The target is a bacterial metalloregulator, a transcription factor of the ArsR/SmtB family.

Target sequence: MQNEAALFKVLSDQTRLRMAVLLASHGETCVCRLAEALDEPDYKVSRHLGIMRSSGMVEARREGTWMYYKLVEPRHRLEECLQGCFRDCLAKHKTIKADMNRLEKATCAK

Starting minibinder: SEEERRREVERLKAEIEEVERELRRRFSLELLVRLFERLVRAFELVQASKTPEAVERERELLRQARAALRIARADDR

This is the structural model for those sequences.
């Protein structure tokens, strides 16, 4: 669960890296908003979140019919470094800025 | 073999250093993903080694990973 290889394996996918940065910057978010932010189908985002949850990087909360995800509080120096990097530098990257803009505009209308 | 694993770890460490140099020149999410891919492989090889030296090699990889992340953070200015 806290295994370094598992942590880096989660982050060795651009979609999961983008989601980790969004969660670090925005905070707890539902699957729908993440899917709209990434311009990806809900099922793909859900699958990625499952991988992130199994690794111990995120935790889930159910509220009614919605599932919400957030980054687990860092317990180790490496995790602190990663989450700091997500908030302080990666959030300013053009790809992440575009993702965040879509996240903020997400309506989740279905 | 253990000798083959050692050689591969040293090769991966060199590749990680090269990615770190590229990140200093121009940051990209693709380069960061490549860094993480190399780290995964290196950690897997070190953890497959059942030698007393594997603990120190694992510590060394952690130091390298933290240094690389500090480079990425500095580049946002």
């Amino acid at each position: 669960m806290q295994n370094e290889a598992a942590l880096f394996k989660v982050l060795s996918d651009q979609t999961r890296l983008r989601m980790a940065v969004l969660l670090a910057s925005h905070g707890e978010t539902c699957v729908c908003r993440l899917a709209e932010a990434l311009d990806e189908p809900d099922y793909k985002v859900s699958r990625h979140l499952g991988i992130m949850r199994s690794s111990g990087m995120v935790e889930a909360r159910r509220e009614g019919t919605w599932m919400y995800y957030k980054l687990v509080e860092p317990r180790h120096r490496l995790e602190e470094c990663l989450q700091g990097c997500f908030r302080d530098c990666l959030a300013k990257h053009k790809t992440i800025k575009a993702d965040m803009n879509r996240l903020e505009k997400a309506t989740c209308a279905k | 073999s253990e000798e083959e694993r050692r050689r591969e770890v040293e090769r991966l460490k060199a590749e990680i250093e090269e990615v770190e140099r590229e990140l200093r020149r121009r940051f990209s999410l693709e380069l960061l993903v490549r860094l993480f891919e190399r780290l995964v492989r290196a950690f897997e090889l070190v953890q497959a080694s059942k030698t007393p030296e594997a603990v120190e090699r694992e510590r060394e990889l952690l130091r390298q990973a933290r240094a690389a992340l500090r480079i990425a953070r500095a580049d946002d200015r």

Every structure and binding effect described here is computed, and none has been measured.

## Step 1: Arg66→Tyr

Problem: Could Arg66→Tyr, in the binder's third helix, boost binding to the target?

Solution: Yes, it is predicted to boost binding. The arginine only grazes the target's Arg77, Leu78 and Cys81. Tyrosine rests against them and hydrogen-bonds to the Leu78 backbone. Its ring probably suits this partly greasy patch better than a positive charge beside Arg77. This design becomes the template, the best so far, on which further edits are made.

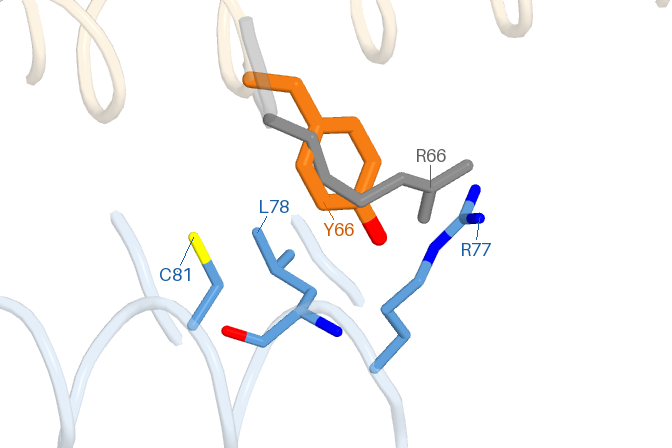
Arg66→Tyr, with the old side chain in gray, the new one in orange, and the target's Arg77, Leu78 and Cys81 in blue. In every panel, a dashed line is a polar contact in that particular model; a bond that most other predictions lack is treated as absent in the text.

## Step 2: Ala72→Ser

Problem: Suppose someone swaps in Ala72→Ser on helix 3. Would that be an upgrade?

Solution: No, the prediction is more of a wash. Alanine brushes the target's Cys85 and Cys89, and serine brushes Cys89 and Leu90. Neither engages closely, which may be why the hydroxyl matters little. The template keeps alanine.

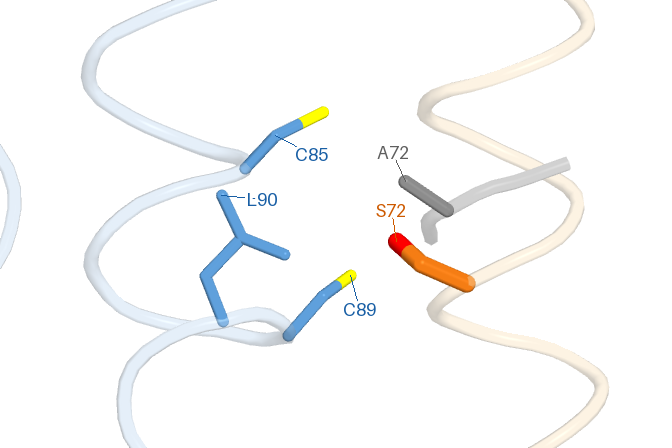
Ala72→Ser beside the target's Cys85, Cys89 and Leu90.

## Step 3: Leu29→His

Problem: Is Leu29→His, in helix 2, expected to enhance or reduce affinity?

Solution: It is expected to reduce it. Leucine lies against the target's His93, Thr95 and Ile96. Histidine keeps only Thr95 of these, while adding a hydrogen bond to the target's Gln14. That bond apparently cannot repay the lost nonpolar packing, so Leu29 stays.

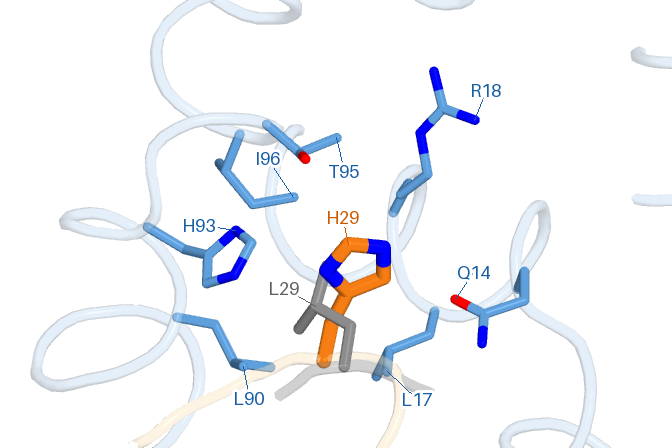
Leu29→His among target residues including Gln14, His93, Thr95 and Ile96.

## Step 4: Leu69→Ala

Problem: Could Leu69→Ala, in helix 3, strengthen binding?

Solution: No, it is predicted to weaken it. Leucine reaches the target's Cys81 and Leu82, while alanine reaches only Leu82, probably leaving a hydrophobic space underfilled. The salt bridge from binder Arg73 to target Asp88 also disappears. The edit is dropped.

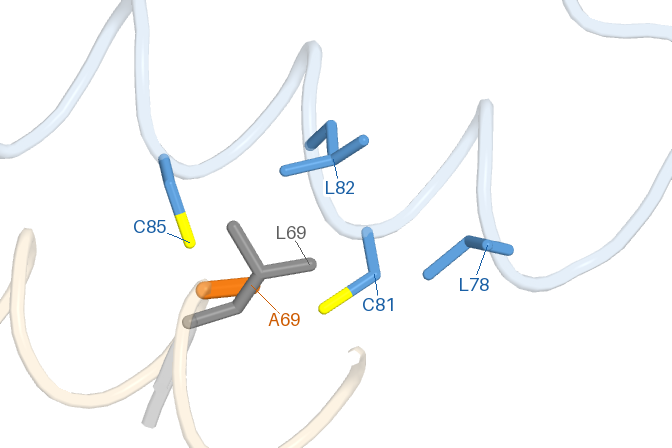
Leu69→Ala with the target's Leu78, Cys81, Leu82 and Cys85.

## Step 5: Tyr66→Gln

Problem: Suppose the template takes Tyr66→Gln. Is that an upgrade?

Solution: No, it is a computed downgrade. Like the original arginine, glutamine only skims the target's Arg77, Leu78 and Cys81, and the hydrogen bond to Leu78 is gone. Both flexible polar residues trail tyrosine, suggesting that its broad ring matters. Tyr66 remains.

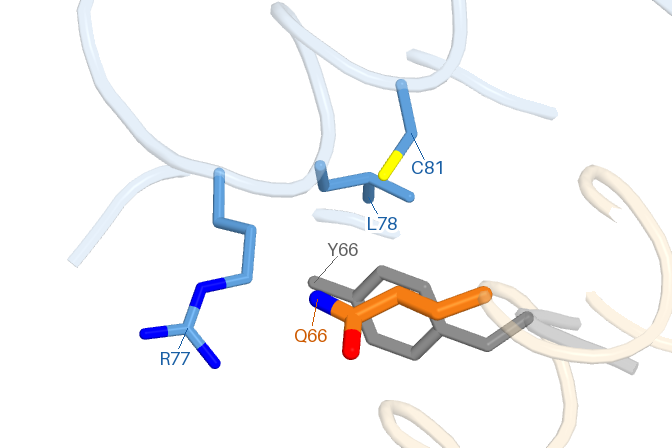
Tyr66→Gln facing the target's Arg77, Leu78 and Cys81.

## Step 6: Leu39→Arg

Problem: Should we expect Leu39→Arg, in helix 2, to raise or lower affinity?

Solution: It is expected to lower it sharply. Leucine sits against the target's Phe8. The arginine variant cannot be placed reliably on the target, so its contacts are unknown, but forcing a charge into a hydrophobic contact is a plausible cause. The template keeps leucine.

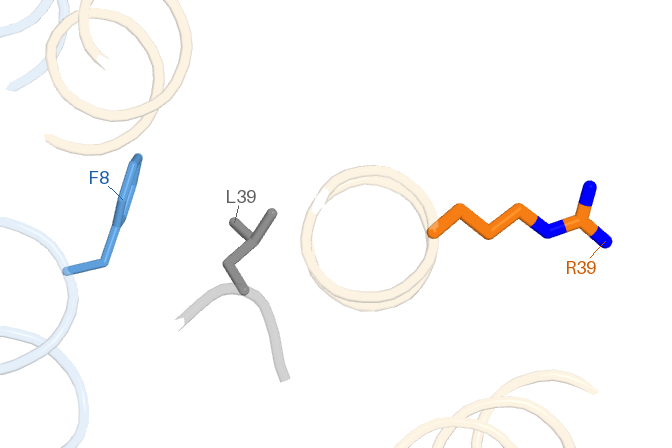
Leu39→Arg laid onto the template's pose, near the target's Phe8.

## Step 7: Phe36→Val

Problem: Could Phe36→Val, in helix 2, tighten the binder's grip?

Solution: No, predicted binding falls steeply. Phenylalanine spans the target's Phe8, Leu11 and Ser12, whereas valine yields no trustworthy model of the complex. It is probably too short to cover that surface. Phe36 stays.

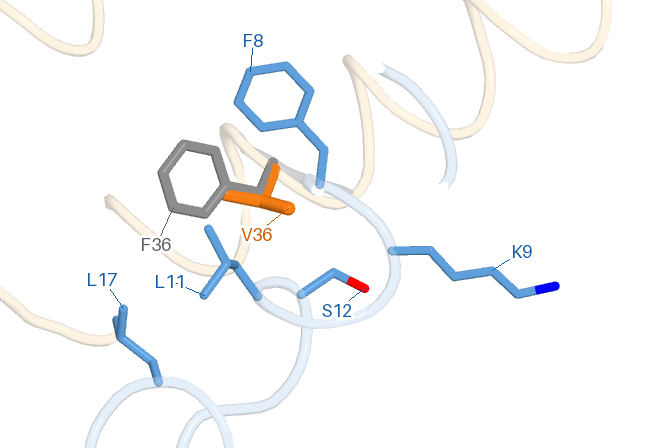
Phe36→Val overlaid on the template's pose, with target residues including Phe8, Leu11 and Ser12.

## Step 8: Leu29→Asn

Problem: Suppose someone tries Leu29→Asn. Would binding get an upgrade?

Solution: No, a large downgrade is predicted. Leucine's packing against the target's His93, Thr95 and Ile96 gives way to a complex too uncertain to read. Together with the histidine result, this suggests that the position needs a nonpolar side chain. The template is unchanged.

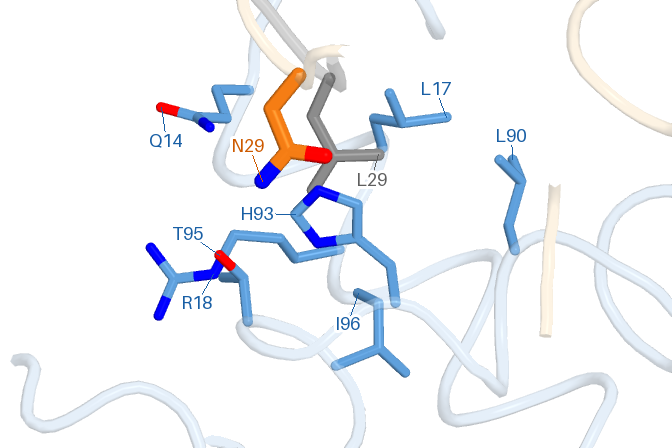
Leu29→Asn set onto the template's pose, with target residues including His93, Thr95 and Ile96.

## Step 9: Ser28→Pro

Problem: Is Ser28→Pro, in the loop before helix 2, expected to enhance or reduce affinity?

Solution: It is expected to reduce it. Either residue makes only glancing contact with the target's His93, and the backbone of binder Phe27 even gains a hydrogen bond to that histidine. The contacts do not explain the loss. Serine stays.

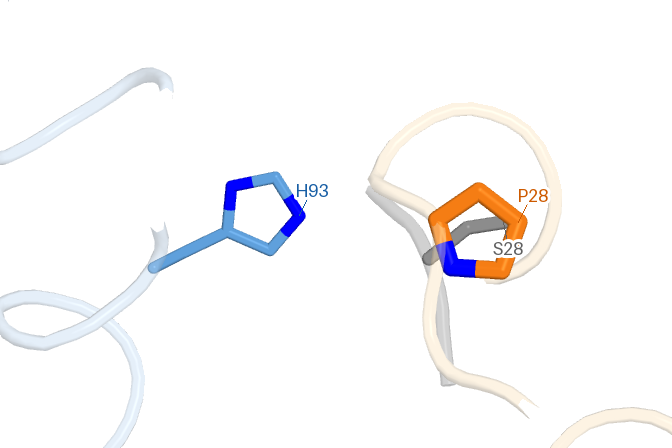
Ser28→Pro next to the target's His93.

## Step 10: Leu69→Tyr

Problem: Could Leu69→Tyr boost binding?

Solution: No, it is predicted to reduce binding greatly. Leucine nestles against the target's Cys81 and Leu82, but with tyrosine no dependable bound arrangement emerges. Since alanine also loses ground, the site seems to prefer a medium-sized hydrophobic residue. Leu69 is retained.

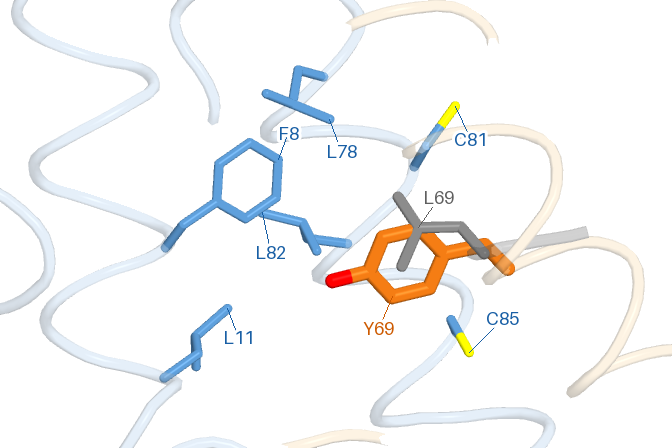
Leu69→Tyr amid target residues including Phe8, Cys81, Leu82 and Cys85.

## Step 11: Glu58→Arg

Problem: Suppose someone swaps in Glu58→Arg on helix 3. Would that be an upgrade?

Solution: Yes, a large predicted upgrade. Glutamate has no lasting target contact in the template. Arginine leans on the target's Glu4 and forms a salt bridge with it, so replacing a like charge with an opposite one probably drives the gain. Binder Glu44 also pairs with target Lys9, although Tyr66 loses its hydrogen bond and binder Glu37 leaves target Ser12. This becomes the template.

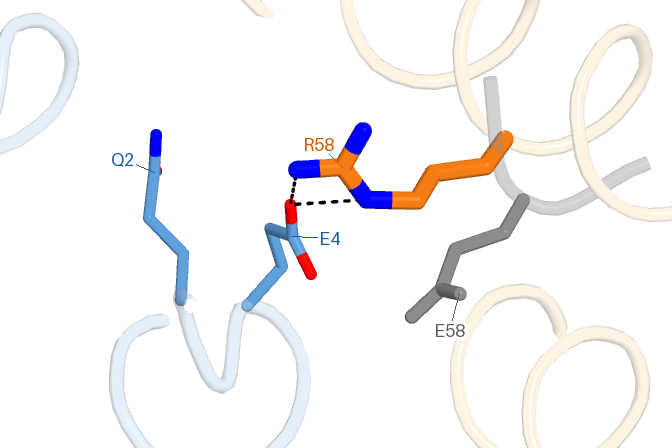
Glu58→Arg with the target's Gln2 and Glu4.

## Step 12: Phe36→Trp

Problem: Is Phe36→Trp expected to raise or lower affinity?

Solution: It is expected to do neither. Tryptophan keeps the target's Phe8 and Leu11 and trades Ser12 for Leu17. Binder Leu39 and Phe43 lose their hold on Phe8, while Phe43 picks up the target's Met1 and Gln2. A bigger ring seems tolerated, with gains and losses cancelling. The template keeps phenylalanine.

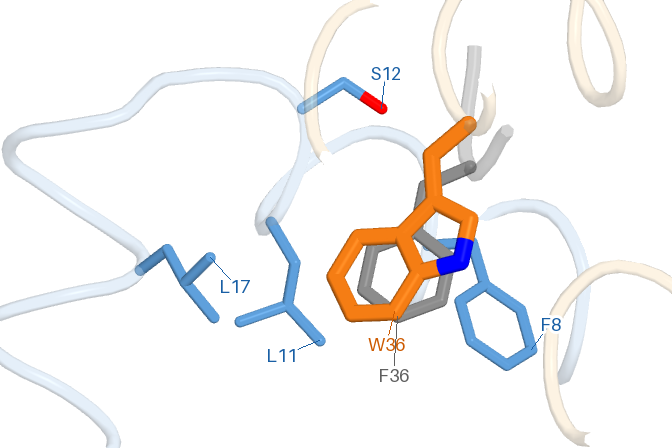
Phe36→Trp beside the target's Phe8, Leu11, Ser12 and Leu17.

## Step 13: Val40→Ile

Problem: Could Val40→Ile, in helix 2, improve binding?

Solution: No, predicted binding is far weaker. Both residues touch the target's Phe8 and Lys9, but now binder Val33 loses target Asp13 and Gln14, and binder Phe36 loses Ser12. The extra carbon may wedge this stretch of helix away from the target. The edit is dropped.

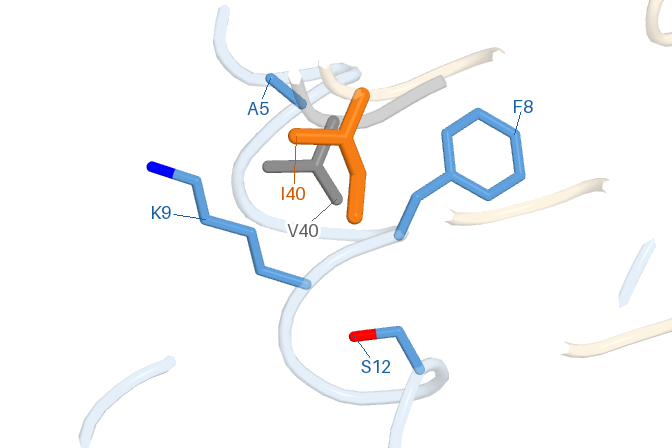
Val40→Ile facing the target's Ala5, Phe8, Lys9 and Ser12.

## Step 14: Val40→Ala

Problem: Suppose the template takes Val40→Ala. Is that an upgrade?

Solution: Yes, it is a computed upgrade. Alanine still meets the target's Phe8 and Lys9. Binder Glu37 returns to target Ser12 and Tyr66 regains its hydrogen bond, though binder Glu44 loses its salt bridge to Lys9. Alanine beats valine, which beats isoleucine, suggesting that less bulk lets the helices settle together. Ala40 joins the template.

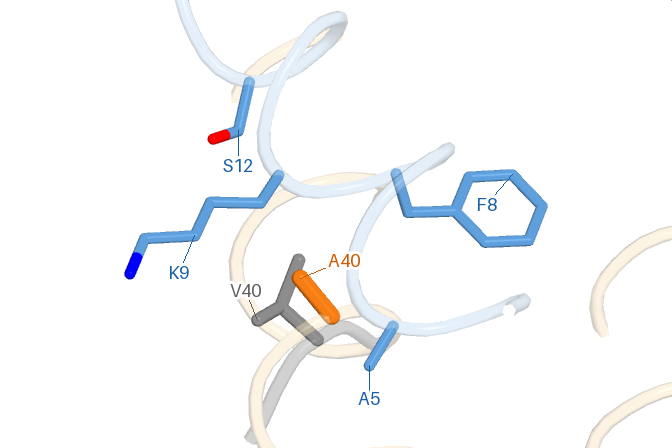
Val40→Ala facing the target's Ala5, Phe8, Lys9 and Ser12.

## Step 15: Val33→Leu

Problem: Should we expect Val33→Leu, in helix 2, to enhance or reduce affinity?

Solution: Neither, as modelled affinity stays about level. Both side chains cover the target's Ser12, Asp13, Gln14 and Leu17, and contacts elsewhere shift in both directions. This spot appears to have room for either. Valine stays.

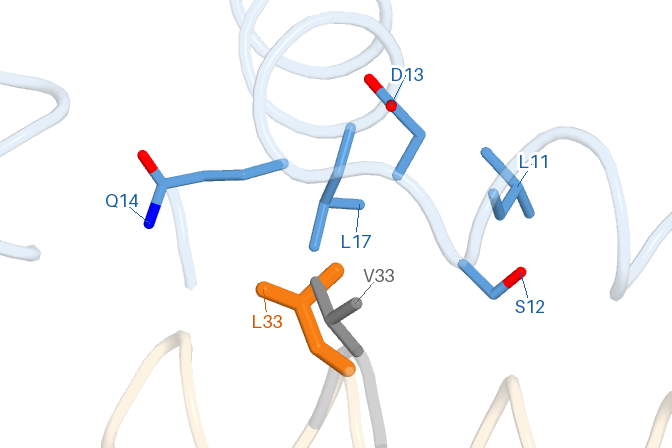
Val33→Leu with target residues including Ser12, Asp13, Gln14 and Leu17.

## Step 16: Phe43→Lys

Problem: Could Phe43→Lys, in helix 2, boost binding?

Solution: No, it is predicted to reduce binding. Phenylalanine lies across the target's Glu4, Ala5 and Phe8. Lysine keeps Glu4 and Ala5 but gives up Phe8. It forms a salt bridge to Glu4 while binder Arg58 loses its own, so the edit seems to sacrifice aromatic packing just to relocate a charge pair. Phe43 remains.

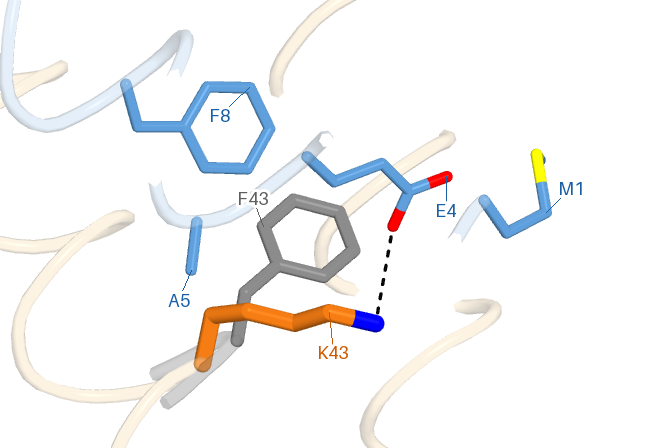
Phe43→Lys beside the target's Met1, Glu4, Ala5 and Phe8.

## What this target wants

The best design is the template from step 14, carrying Val40→Ala/Glu58→Arg/Arg66→Tyr. It is predicted to bind far better than the starting design, and its interface is modelled with confidence.

Final sequence: SEEERRREVERLKAEIEEVERELRRRFSLELLVRLFERLARAFELVQASKTPEAVERRRELLRQAYAALRIARADDR

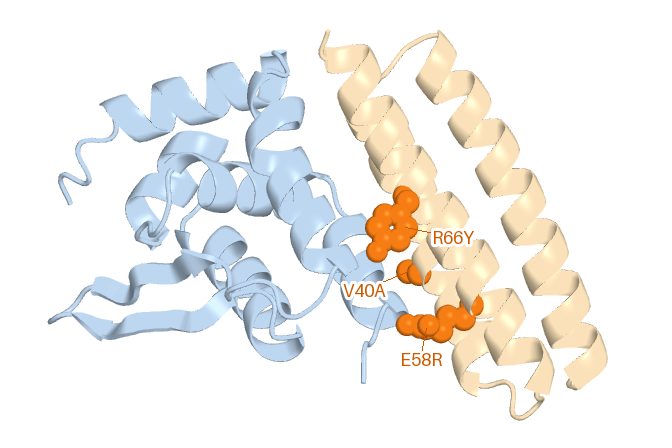
The final complex, with the target in pale blue, the binder in pale orange, and the side chains of Val40→Ala/Glu58→Arg/Arg66→Tyr as orange spheres.

The predictions favor a hydrophobic cradle around the target's Phe8, built from the binder's Phe36, Leu39, Ala40, Phe43 and Ala65. Position 36 does best with a large aromatic, either phenylalanine or tryptophan, and position 40 with something small. Leucine suits position 29, against the target's His93, Thr95 and Ile96, and position 69, against its Cys81, Leu82 and Cys85. Position 33 accepts valine or leucine.

Around that core, the predictions favor arginine at binder position 58 to pair with the target's Glu4, and tyrosine at 66 to cover its Leu78 and Cys81. They argue against polar residues at 29, positive charges at 39 or 43, and proline at 28. They also discourage shrinking position 36, adding bulk at 40, or straying far from leucine's size at 69.